Side-chain edits in an antibody Fv against a thioredoxin family protein

The target was a thioredoxin family protein from Chloroflexota, possibly a single domain of it, with this sequence: MLTIKVLGTGCANCTRLEERVRKIVNDRGLQAEIEKVTDYGQMMRWNILRTPGLVVDDVLVVSGRMPSEDEITNWLAK

The starting design was an antibody Fv, numbered sequentially along each chain: VH: EVQLVQSGAELKKPGESLKISCKASGYSFTDYDIVWVRQMPGEGLEWMGSIDPEDSKTRYSLSFEGRVTFSVDKSTTTAYLQWSSLKVSDSAIYYCARLEELPLLSFVLDPWGQGTLVTVSS VL: DIVMTQSPSSLSASVGDRVTITCRASQSIYILLNWYQQKPGKAPKVLIYAADKLQSGIPSRFSGSGSGSHFTLTISSLQPEDFATYYCQESYSPPSFTFGQGTKVEIK

Modelled complex:
Amino acid sequence: MLTIKVLGTGCANCTRLEERVRKIVNDRGLQAEIEKVTDYGQMMRWNILRTPGLVVDDVLVVSGRMPSEDEITNWLAK
Amino acid sequence: EVQLVQSGAELKKPGESLKISCKASGYSFTDYDIVWVRQMPGEGLEWMGSIDPEDSKTRYSLSFEGRVTFSVDKSTTTAYLQWSSLKVSDSAIYYCARLEELPLLSFVLDPWGQGTLVTVSS
Amino acid sequence: DIVMTQSPSSLSASVGDRVTITCRASQSIYILLNWYQQKPGKAPKVLIYAADKLQSGIPSRFSGSGSGSHFTLTISSLQPEDFATYYCQESYSPPSFTFGQGTKVEIK
């Protein structure tokens, strides 16, 4: 079971990333737990400088940009 | 150059409608929220709300919800602020600004439009 | 809502003076505090972000400090072009913001 965290401060790109992740998880039938993290203190544990951030199985895979659908799919397949 | 250019000053009467514009250039319009700020004569800055240009989702401050409407036109990269029925108390300068993300999860308003003076008098 | 309170509301100073303006938030906002400068008839411009980070193109005589709920803006040696109104602004839950009421810095 994948553990996915979307790191964001409530910004539109953070919401778009969460939606994109949920769509990919659903379309590919993946078993995943998805959490949106909006607390500043919690996000700083990942040492991110810019939102949005994506964490897959406790690894920060991207921050500070919107990843493509292909990039997300690849990270979730690992 | 990243710019926001606003429409010109307006002189209106109470009860009239108004739509003012904020034309963006020099950046990808749909990547950044547009924020509207009011400044009443001799007063400070007051956040009115924001609009996401990609999907037109809005957020309004409680003071402005139901009193104004934000909209965008992606094809002309223009944001709009409108009233259906102006009041004398709407007399102010109205700014648009781009919501930019900087390091350390910081968000600032940069750049700002030059402001649109709206005068409502009977 | 977060209430931002600046002090003083206005001050008079001479060129070369050290000027300090304070801003208090009604709750902790960590370091998520910006400072803006507005000259008469002009739009505001950002000076400081994240409490103490100088925006590109802003002179080094401007500095910020603080965290939590108490913040300061300092101008180390006031110049003629610094006579303006200064606003603090919390960015705790963007795109929602609150500005302080402003501090007008006038020539003595």
């Amino acid at each position: 079971m994948l553990t996915i965290k979307v790191l964001g401060t409530g910004c539109a790109n953070c919401t778009r990333l969460e939606e994109r992740v949920r769509k990919i998880v659903n379309d590919r039938g993946l078993q995943a737990e998805i959490e949106k993290v909006t607390d500043y203190g919690q996000m700083m544990r990942w040492n991110i400088l810019r939102t949005p951030g994506l964490v897959v199985d406790d690894v920060l895979v991207v921050s500070g940009r919107m990843p493509s659908e292909d990039e997300i799919t690849n990270w979730l397949a690992k | 150059e990243v710019q926001l250019v606003q429409s010109g000053a307006e002189l209106k009467k109470p009860g009239e409608s108004l739509k003012i514009s904020c034309k963006a250039s020099g950046y990808s319009f749909t990547d950044y929220d547009i924020v509207w700020v009011r400044q009443m004569p001799g007063e400070g800055l007051e956040w009115m709300g924001s609009i996401d240009p990609e999907d037109s989702k809005t957020r309004y401050s409680l003071s402005f919800e139901g009193r104004v409407t934000f909209s965008v036109d992606k094809s002309t990269t223009t944001a709009y602020l409108q009233w259906s029925s102006l009041k004398v108390s709407d007399s102010a300068i109205y700014y648009c600004a781009r919501l930019e993300e900087l390091p350390l999860l910081s968000f600032v308003l940069d750049p700002w439009g030059q402001g649109t003076l709206v005068t409502v008098s009977s | 809502d977060i209430v931002m309170t600046q002090s003083p509301s206005s001050l008079s100073a001479s060129v070369g003076d050290r000027v300090t303006i304070t801003c208090r938030a009604s709750q902790s906002i960590y370091i998520l505090l910006n400072w803006y400068q507005q000259k008469p008839g002009k739009a505001p411009k950002v000076l400081i972000y994240a409490a103490d980070k100088l925006q590109s193109g802003i002179p080094s005589r401007f500095s910020g400090s603080g965290s939590g709920s108490h913040f300061t803006l300092t101008i180390s040696s006031l110049q003629p072009e610094d006579f303006a109104t200064y606003y603090c602004q919390e960015s705790y839950s963007p795109p929602s913001f609150t500005f302080g009421q402003g501090t007008k810095v006038e020539i003595k």

The site on the target comprised the T9–C11 loop, the helix bearing A12, T15, R16 and E19, a helical patch around Y40, and the I48–T51 loop. All structures and binding effects here were computed, and none was measured.

Initially, CDR-H3 ran along the I48–T51 loop, with VH L104 and L105 hydrogen bonding to target L49, backbone to backbone. VH D52 formed a salt bridge with target R16, and VL Y30, I31 and L32 gathered around target Y40. Each candidate was made from the best design so far and compared with it.

The first candidate, VH D33S/R59F, was predicted to be neutral. Position 33 in CDR-H1 lost a faint contact with target A12, while the new phenylalanine in CDR-H2 only brushed G10 and A12. VH L105 also reached target M44, but the starting design stayed.

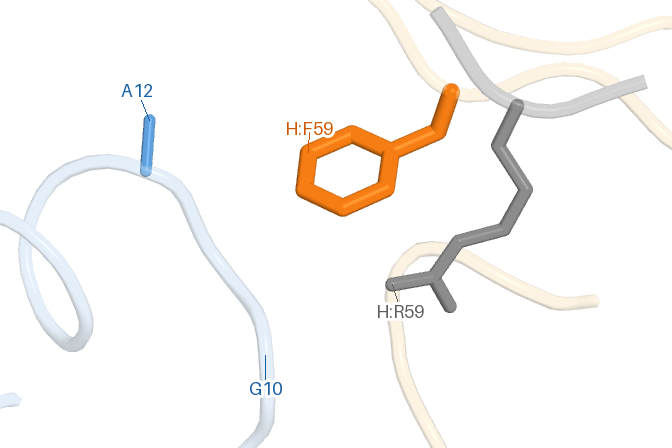
VH R59F near target G10 and A12, with the old side chain gray, the new one orange and the target blue. These views use one predicted model apiece and draw its polar contacts as dashes; the description keeps to bonds found in a majority of the models.

VH L105F was predicted to be deleterious. This CDR-H3 leucine had nestled among target Y40, M43, I48, L49 and R50. The variant could not be placed reliably on the target, so crowding by the rigid ring was only a plausible explanation.

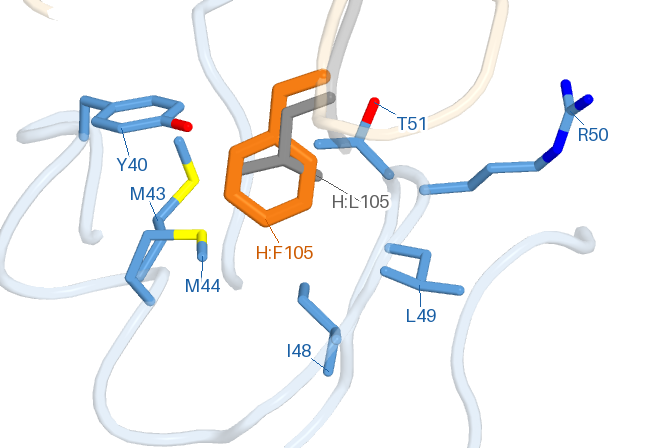
VH L105F with target Y40, M43, M44 and I48–T51.

For VL I31W, in CDR-L1, the prediction was deleterious. The isoleucine had rested against target Y40, and the tryptophan variant gave no trustworthy binding geometry. Its two fused rings may have been too bulky there.

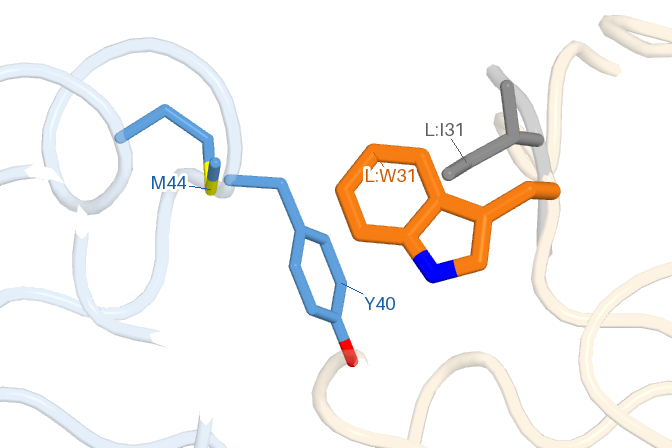
VL I31W with target Y40 and M44.

VL L32P/P94T was predicted to be deleterious. L32 in CDR-L1 had lain against target Y40, and P94 in CDR-L3 against T9. Adding or removing proline can reshape a loop, but the modelled complex was too uncertain to show which edit mattered.

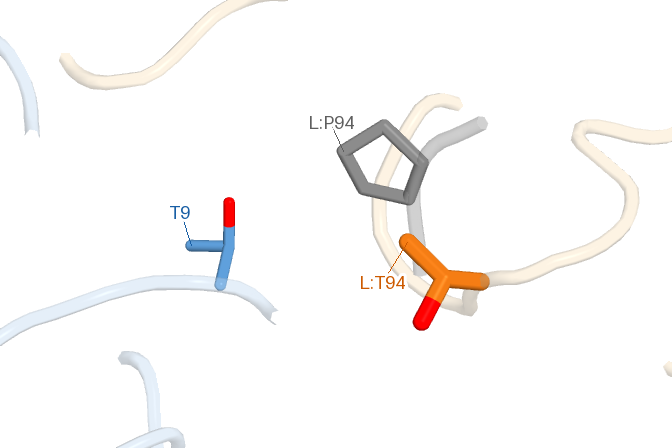
VL P94T near target T9, with the variant overlaid on the earlier design's pose.

Pairing VH F107N with VL I31Q was predicted to be deleterious. Polar amides replaced the CDR-H3 ring on target C11 and the isoleucine on Y40. Lost hydrophobic contact was a possible cause, though no dependable arrangement emerged and the edits could not be separated.

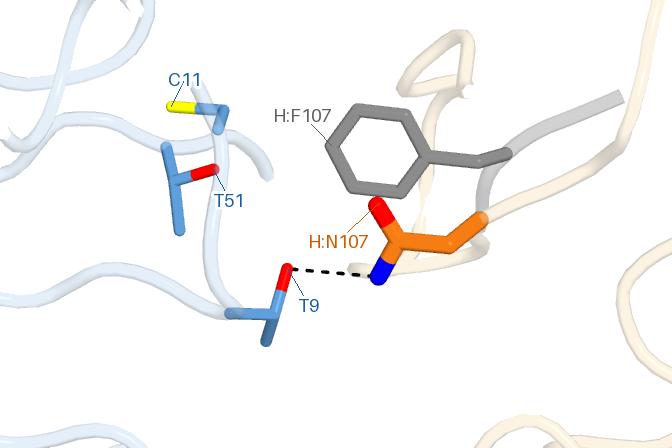
VH F107N with target T9, C11 and T51.

VH L105V with VL Y92I was predicted to be beneficial, and became the best design so far. The valine kept the backbone bond to target L49 and the contacts with Y40 and I48, giving up M43 and R50 but reaching T51. In CDR-L3, I92 grazed Y40 where the tyrosine had made no lasting contact, and VL Y30 gained target G41. A smaller side chain may have let CDR-H3 settle better, but the credit belonged to the pair.

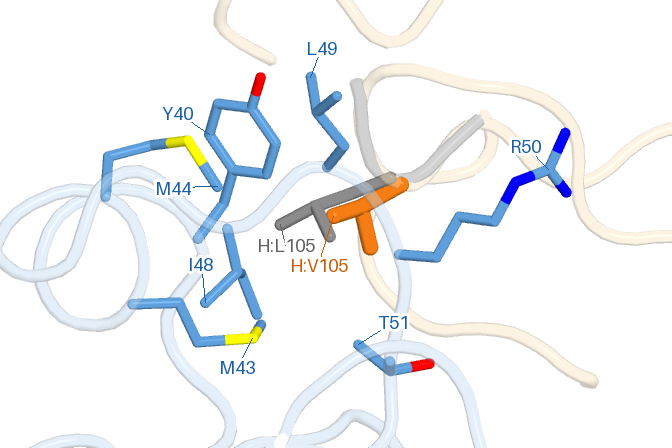
VH L105V with target Y40, M43, M44 and I48–T51.

VH K57V was predicted to be neutral and was not kept. Neither side chain at this CDR-H2 position engaged the target consistently, although VH V105 lost its contact with target I48.

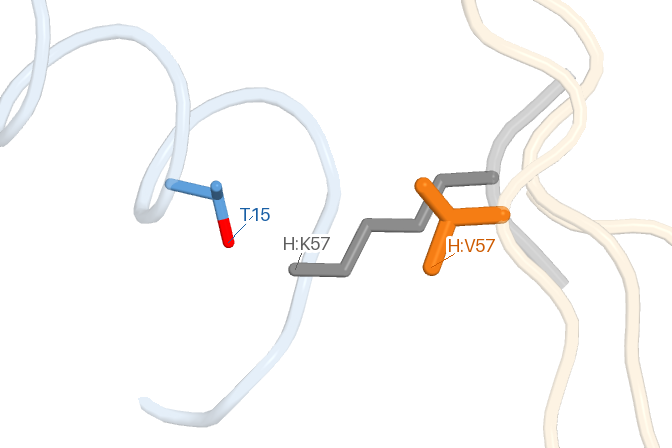
VH K57V near target T15.

The combination of VH P103M and VL P94I was predicted to be deleterious. In CDR-H3, the proline's packing on target R50 gave way to glancing methionine contacts with L49 and R50. I94 kept T9 and added C11, and VH L104 gained a backbone hydrogen bond to Y40. These gains may have been outweighed by the loss of proline rigidity in either loop.

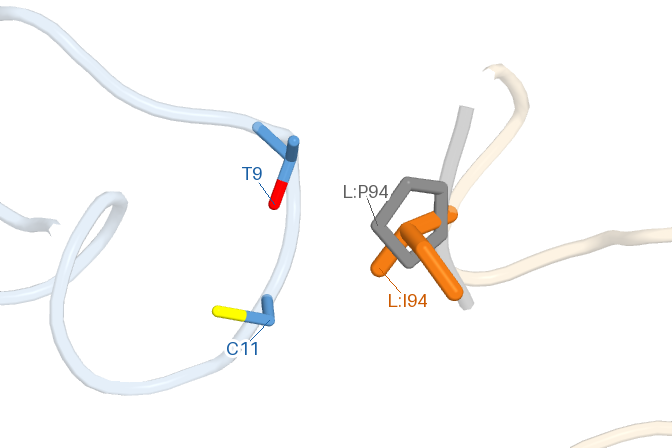
VL P94I with target T9 and C11.

VH D55R, in CDR-H2, was predicted to be beneficial and was carried forward. The aspartate had made no steady contact, whereas arginine lay along target T15 and E19 and formed a salt bridge with E19. Its length and positive charge apparently suited this helix despite the like-charged R16 nearby. CDR-H1 engaged too: VH D31 paired with R16, and VH D33 touched C11 and hydrogen bonded to the A12 backbone.

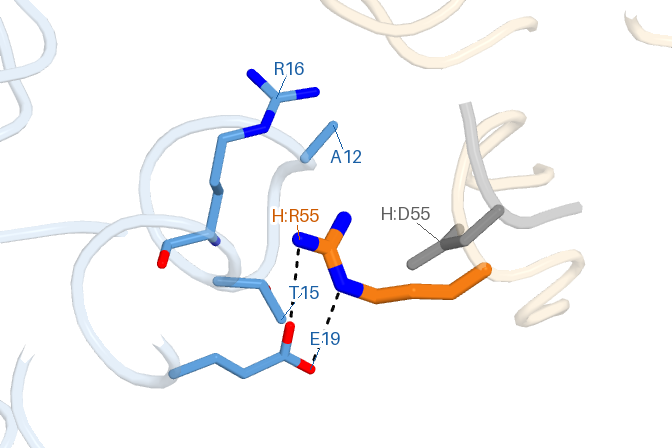
VH D55R with target A12, T15, R16 and E19.

VH R55D/F107K was predicted to be strongly deleterious. Restoring the aspartate removed the contacts with target T15 and E19, while lysine only skimmed T9, C11 and T51, where phenylalanine had packed on T9 and C11. VH D33 and L99 also let go of C11. Undoing the salt bridge probably explained part of the loss, and a charge in place of the ring may have added to it.

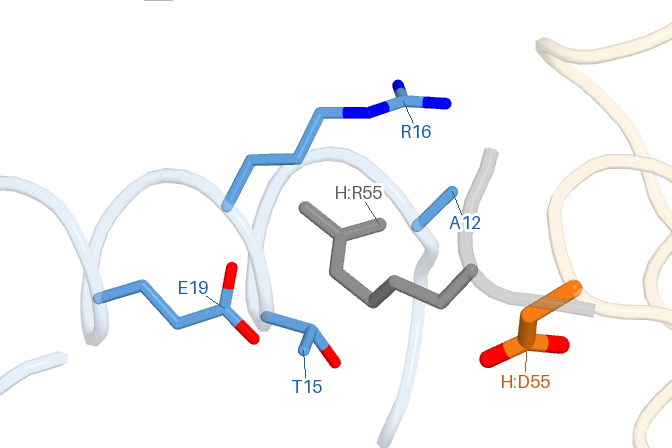
VH R55D with target A12, T15, R16 and E19.

On its own, VL P94S was predicted to be deleterious. The proline had packed on target T9 and made a backbone hydrogen bond with G10, but serine touched the T9–C11 loop only lightly. VH D33 and L99 lost C11, and VH F107 lost T9, suggesting that the proline helped seat both chains. That reading also fitted the earlier paired edits at this position.

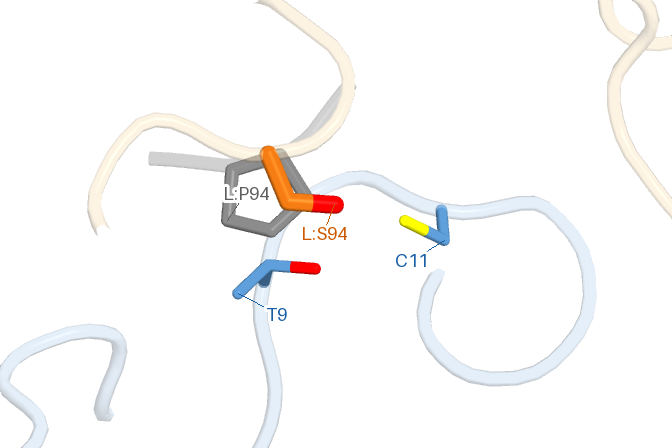
VL P94S with target T9 and C11.

A neutral effect was predicted for VL I31F, so isoleucine stayed. Phenylalanine likewise leaned on target Y40, while VH V105 gained R50 and VL Y30 lost G41. The position seemed to have room for one ring, though perhaps not for tryptophan's two.

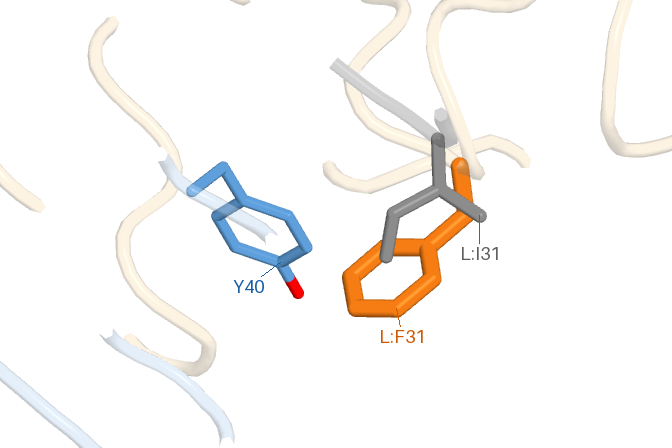
VL I31F with target Y40.

VL Y30G was predicted to be strongly deleterious. The CDR-L1 tyrosine had covered target Y40 and G41, and glycine left no stable contact. Both the missing aromatic surface and a more flexible loop could have contributed.

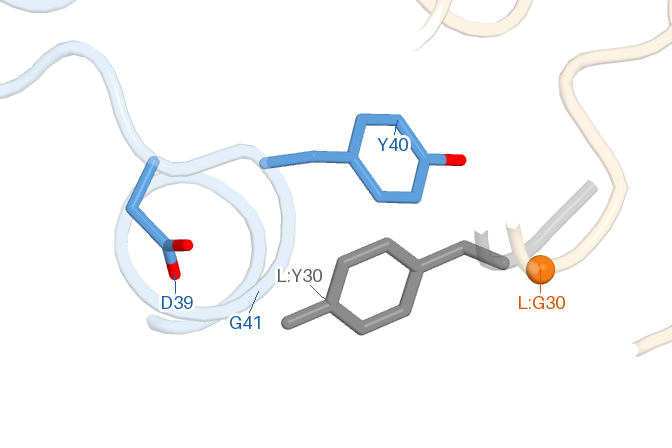
VL Y30G with target D39, Y40 and G41.

VH L104W was predicted to be neutral and was set aside. Like leucine, tryptophan lay against target L49 and kept the backbone bond to it, so this CDR-H3 position appeared to tolerate bulk.

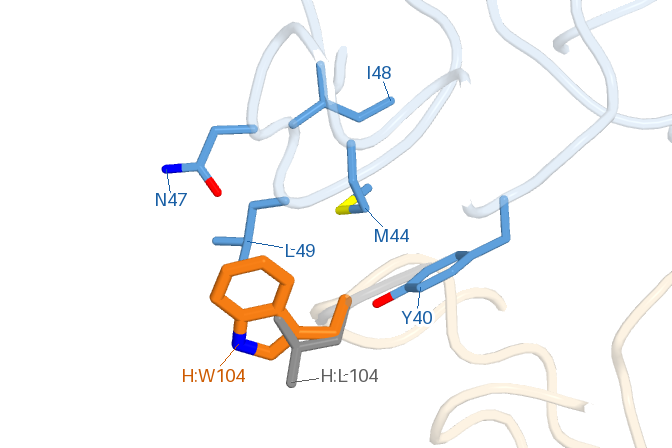
VH L104W with target Y40, M44, N47, I48 and L49.

The prediction for VH E101Y, in CDR-H3, was strongly deleterious. The glutamate had packed on target R50 and T51 and hydrogen bonded to both, including T51's backbone and side chain. Tyrosine instead contacted C11 and the A12 backbone, while VH D33 lost those same partners and VH T30 lost a backbone bond to R16. The ring seemingly abandoned one polar anchor and displaced another.

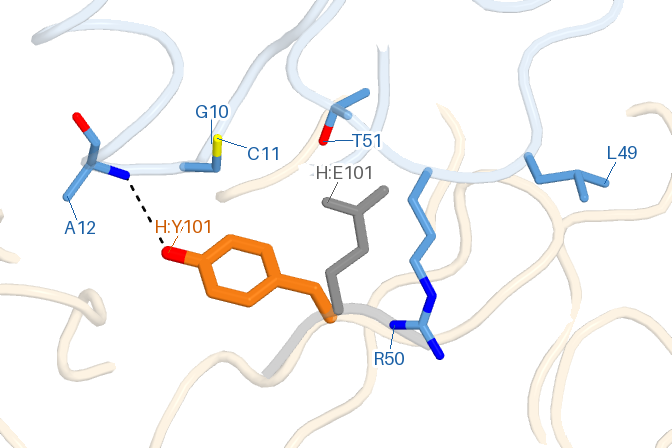
VH E101Y with target G10–A12 and L49–T51.

VL P95Y, in CDR-L3, was predicted to be strongly deleterious. Proline had fitted against target G10 and C11. Tyrosine still touched G10 and hydrogen bonded to the backbone of both, but VH T30 lost R16 and VH D33 lost C11 and A12. The new bonds apparently could not repay the disturbance to CDR-H1.

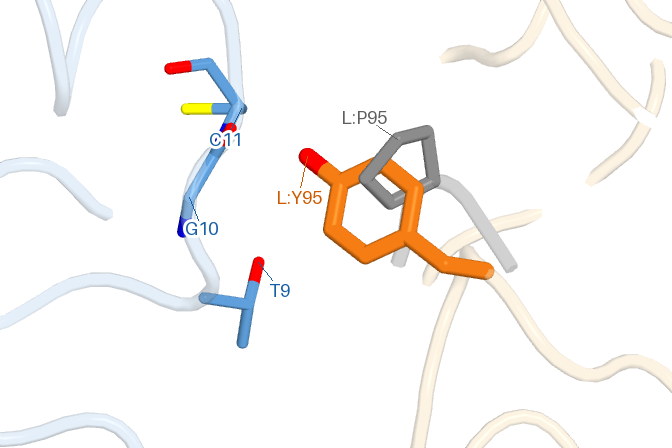
VL P95Y with target T9, G10 and C11.

VH F107S was predicted to be deleterious. Serine lost the ring's packing on target T9 and C11, VH E101 lost part of its hold on R50 and T51, and a salt bridge from VH E54 to R16 disappeared. Consistent with the asparagine and lysine variants, this single edit suggested a need for a large nonpolar side chain.

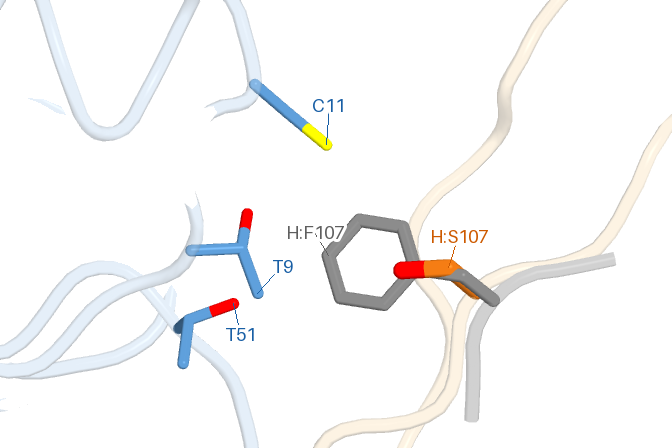
VH F107S with target T9, C11 and T51.

VH L104Y was predicted to be beneficial and was kept. Tyrosine preserved leucine's packing and backbone bond with target L49. The contacts did not explain why it outperformed leucine when tryptophan had not.

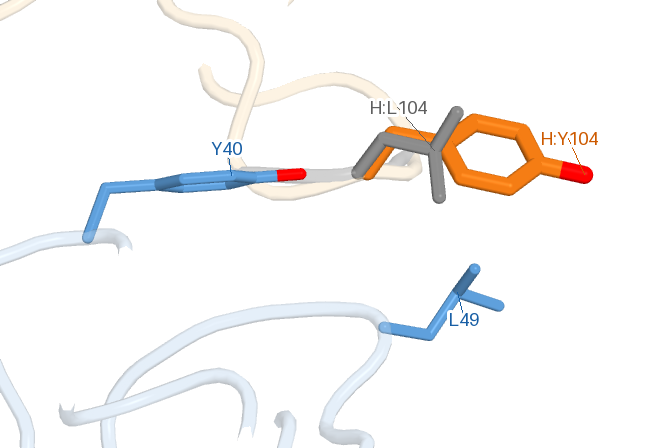
VH L104Y with target Y40 and L49.

The best design overall carried VH D55R/L104Y/L105V and VL Y92I. It was predicted to bind far better than the start, with a confidently modelled interface. Its sequence was: VH: EVQLVQSGAELKKPGESLKISCKASGYSFTDYDIVWVRQMPGEGLEWMGSIDPERSKTRYSLSFEGRVTFSVDKSTTTAYLQWSSLKVSDSAIYYCARLEELPYVSFVLDPWGQGTLVTVSS VL: DIVMTQSPSSLSASVGDRVTITCRASQSIYILLNWYQQKPGKAPKVLIYAADKLQSGIPSRFSGSGSGSHFTLTISSLQPEDFATYYCQESISPPSFTFGQGTKVEIK

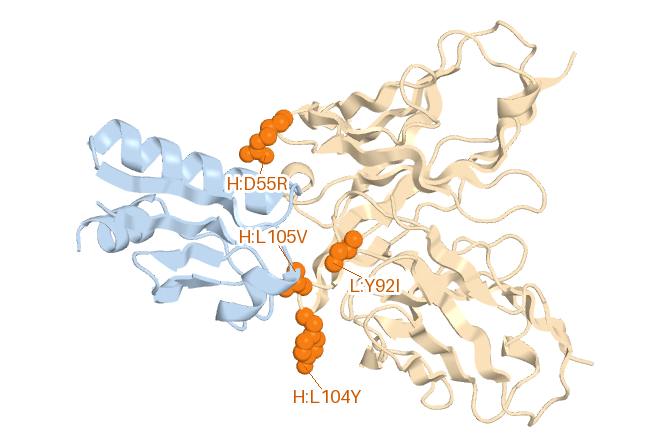
The final complex, with the target pale blue, the binder pale orange and the side chains that differ from the start as orange spheres.

Along the target's I48–T51 loop, the predictions favored glutamate at VH 101 to hydrogen bond with R50 and T51, and backbone pairing with L49 through tyrosine at VH 104 and a compact aliphatic residue at VH 105. Around target Y40, they favored tyrosine at VL 30 and isoleucine or phenylalanine at VL 31. The T9–C11 loop was best met by phenylalanine at VH 107 and prolines at VL 94 and 95, and target E19 by arginine at VH 55, with acidic CDR-H1 residues facing A12 and R16.

The predictions argued against phenylalanine at VH 105, tryptophan at VL 31, glycine at VL 30, polar side chains at VH 107 and replacing either CDR-L3 proline. They also disfavored tyrosine at VH 101 or VL 95, where new hydrogen bonds came at the expense of established contacts.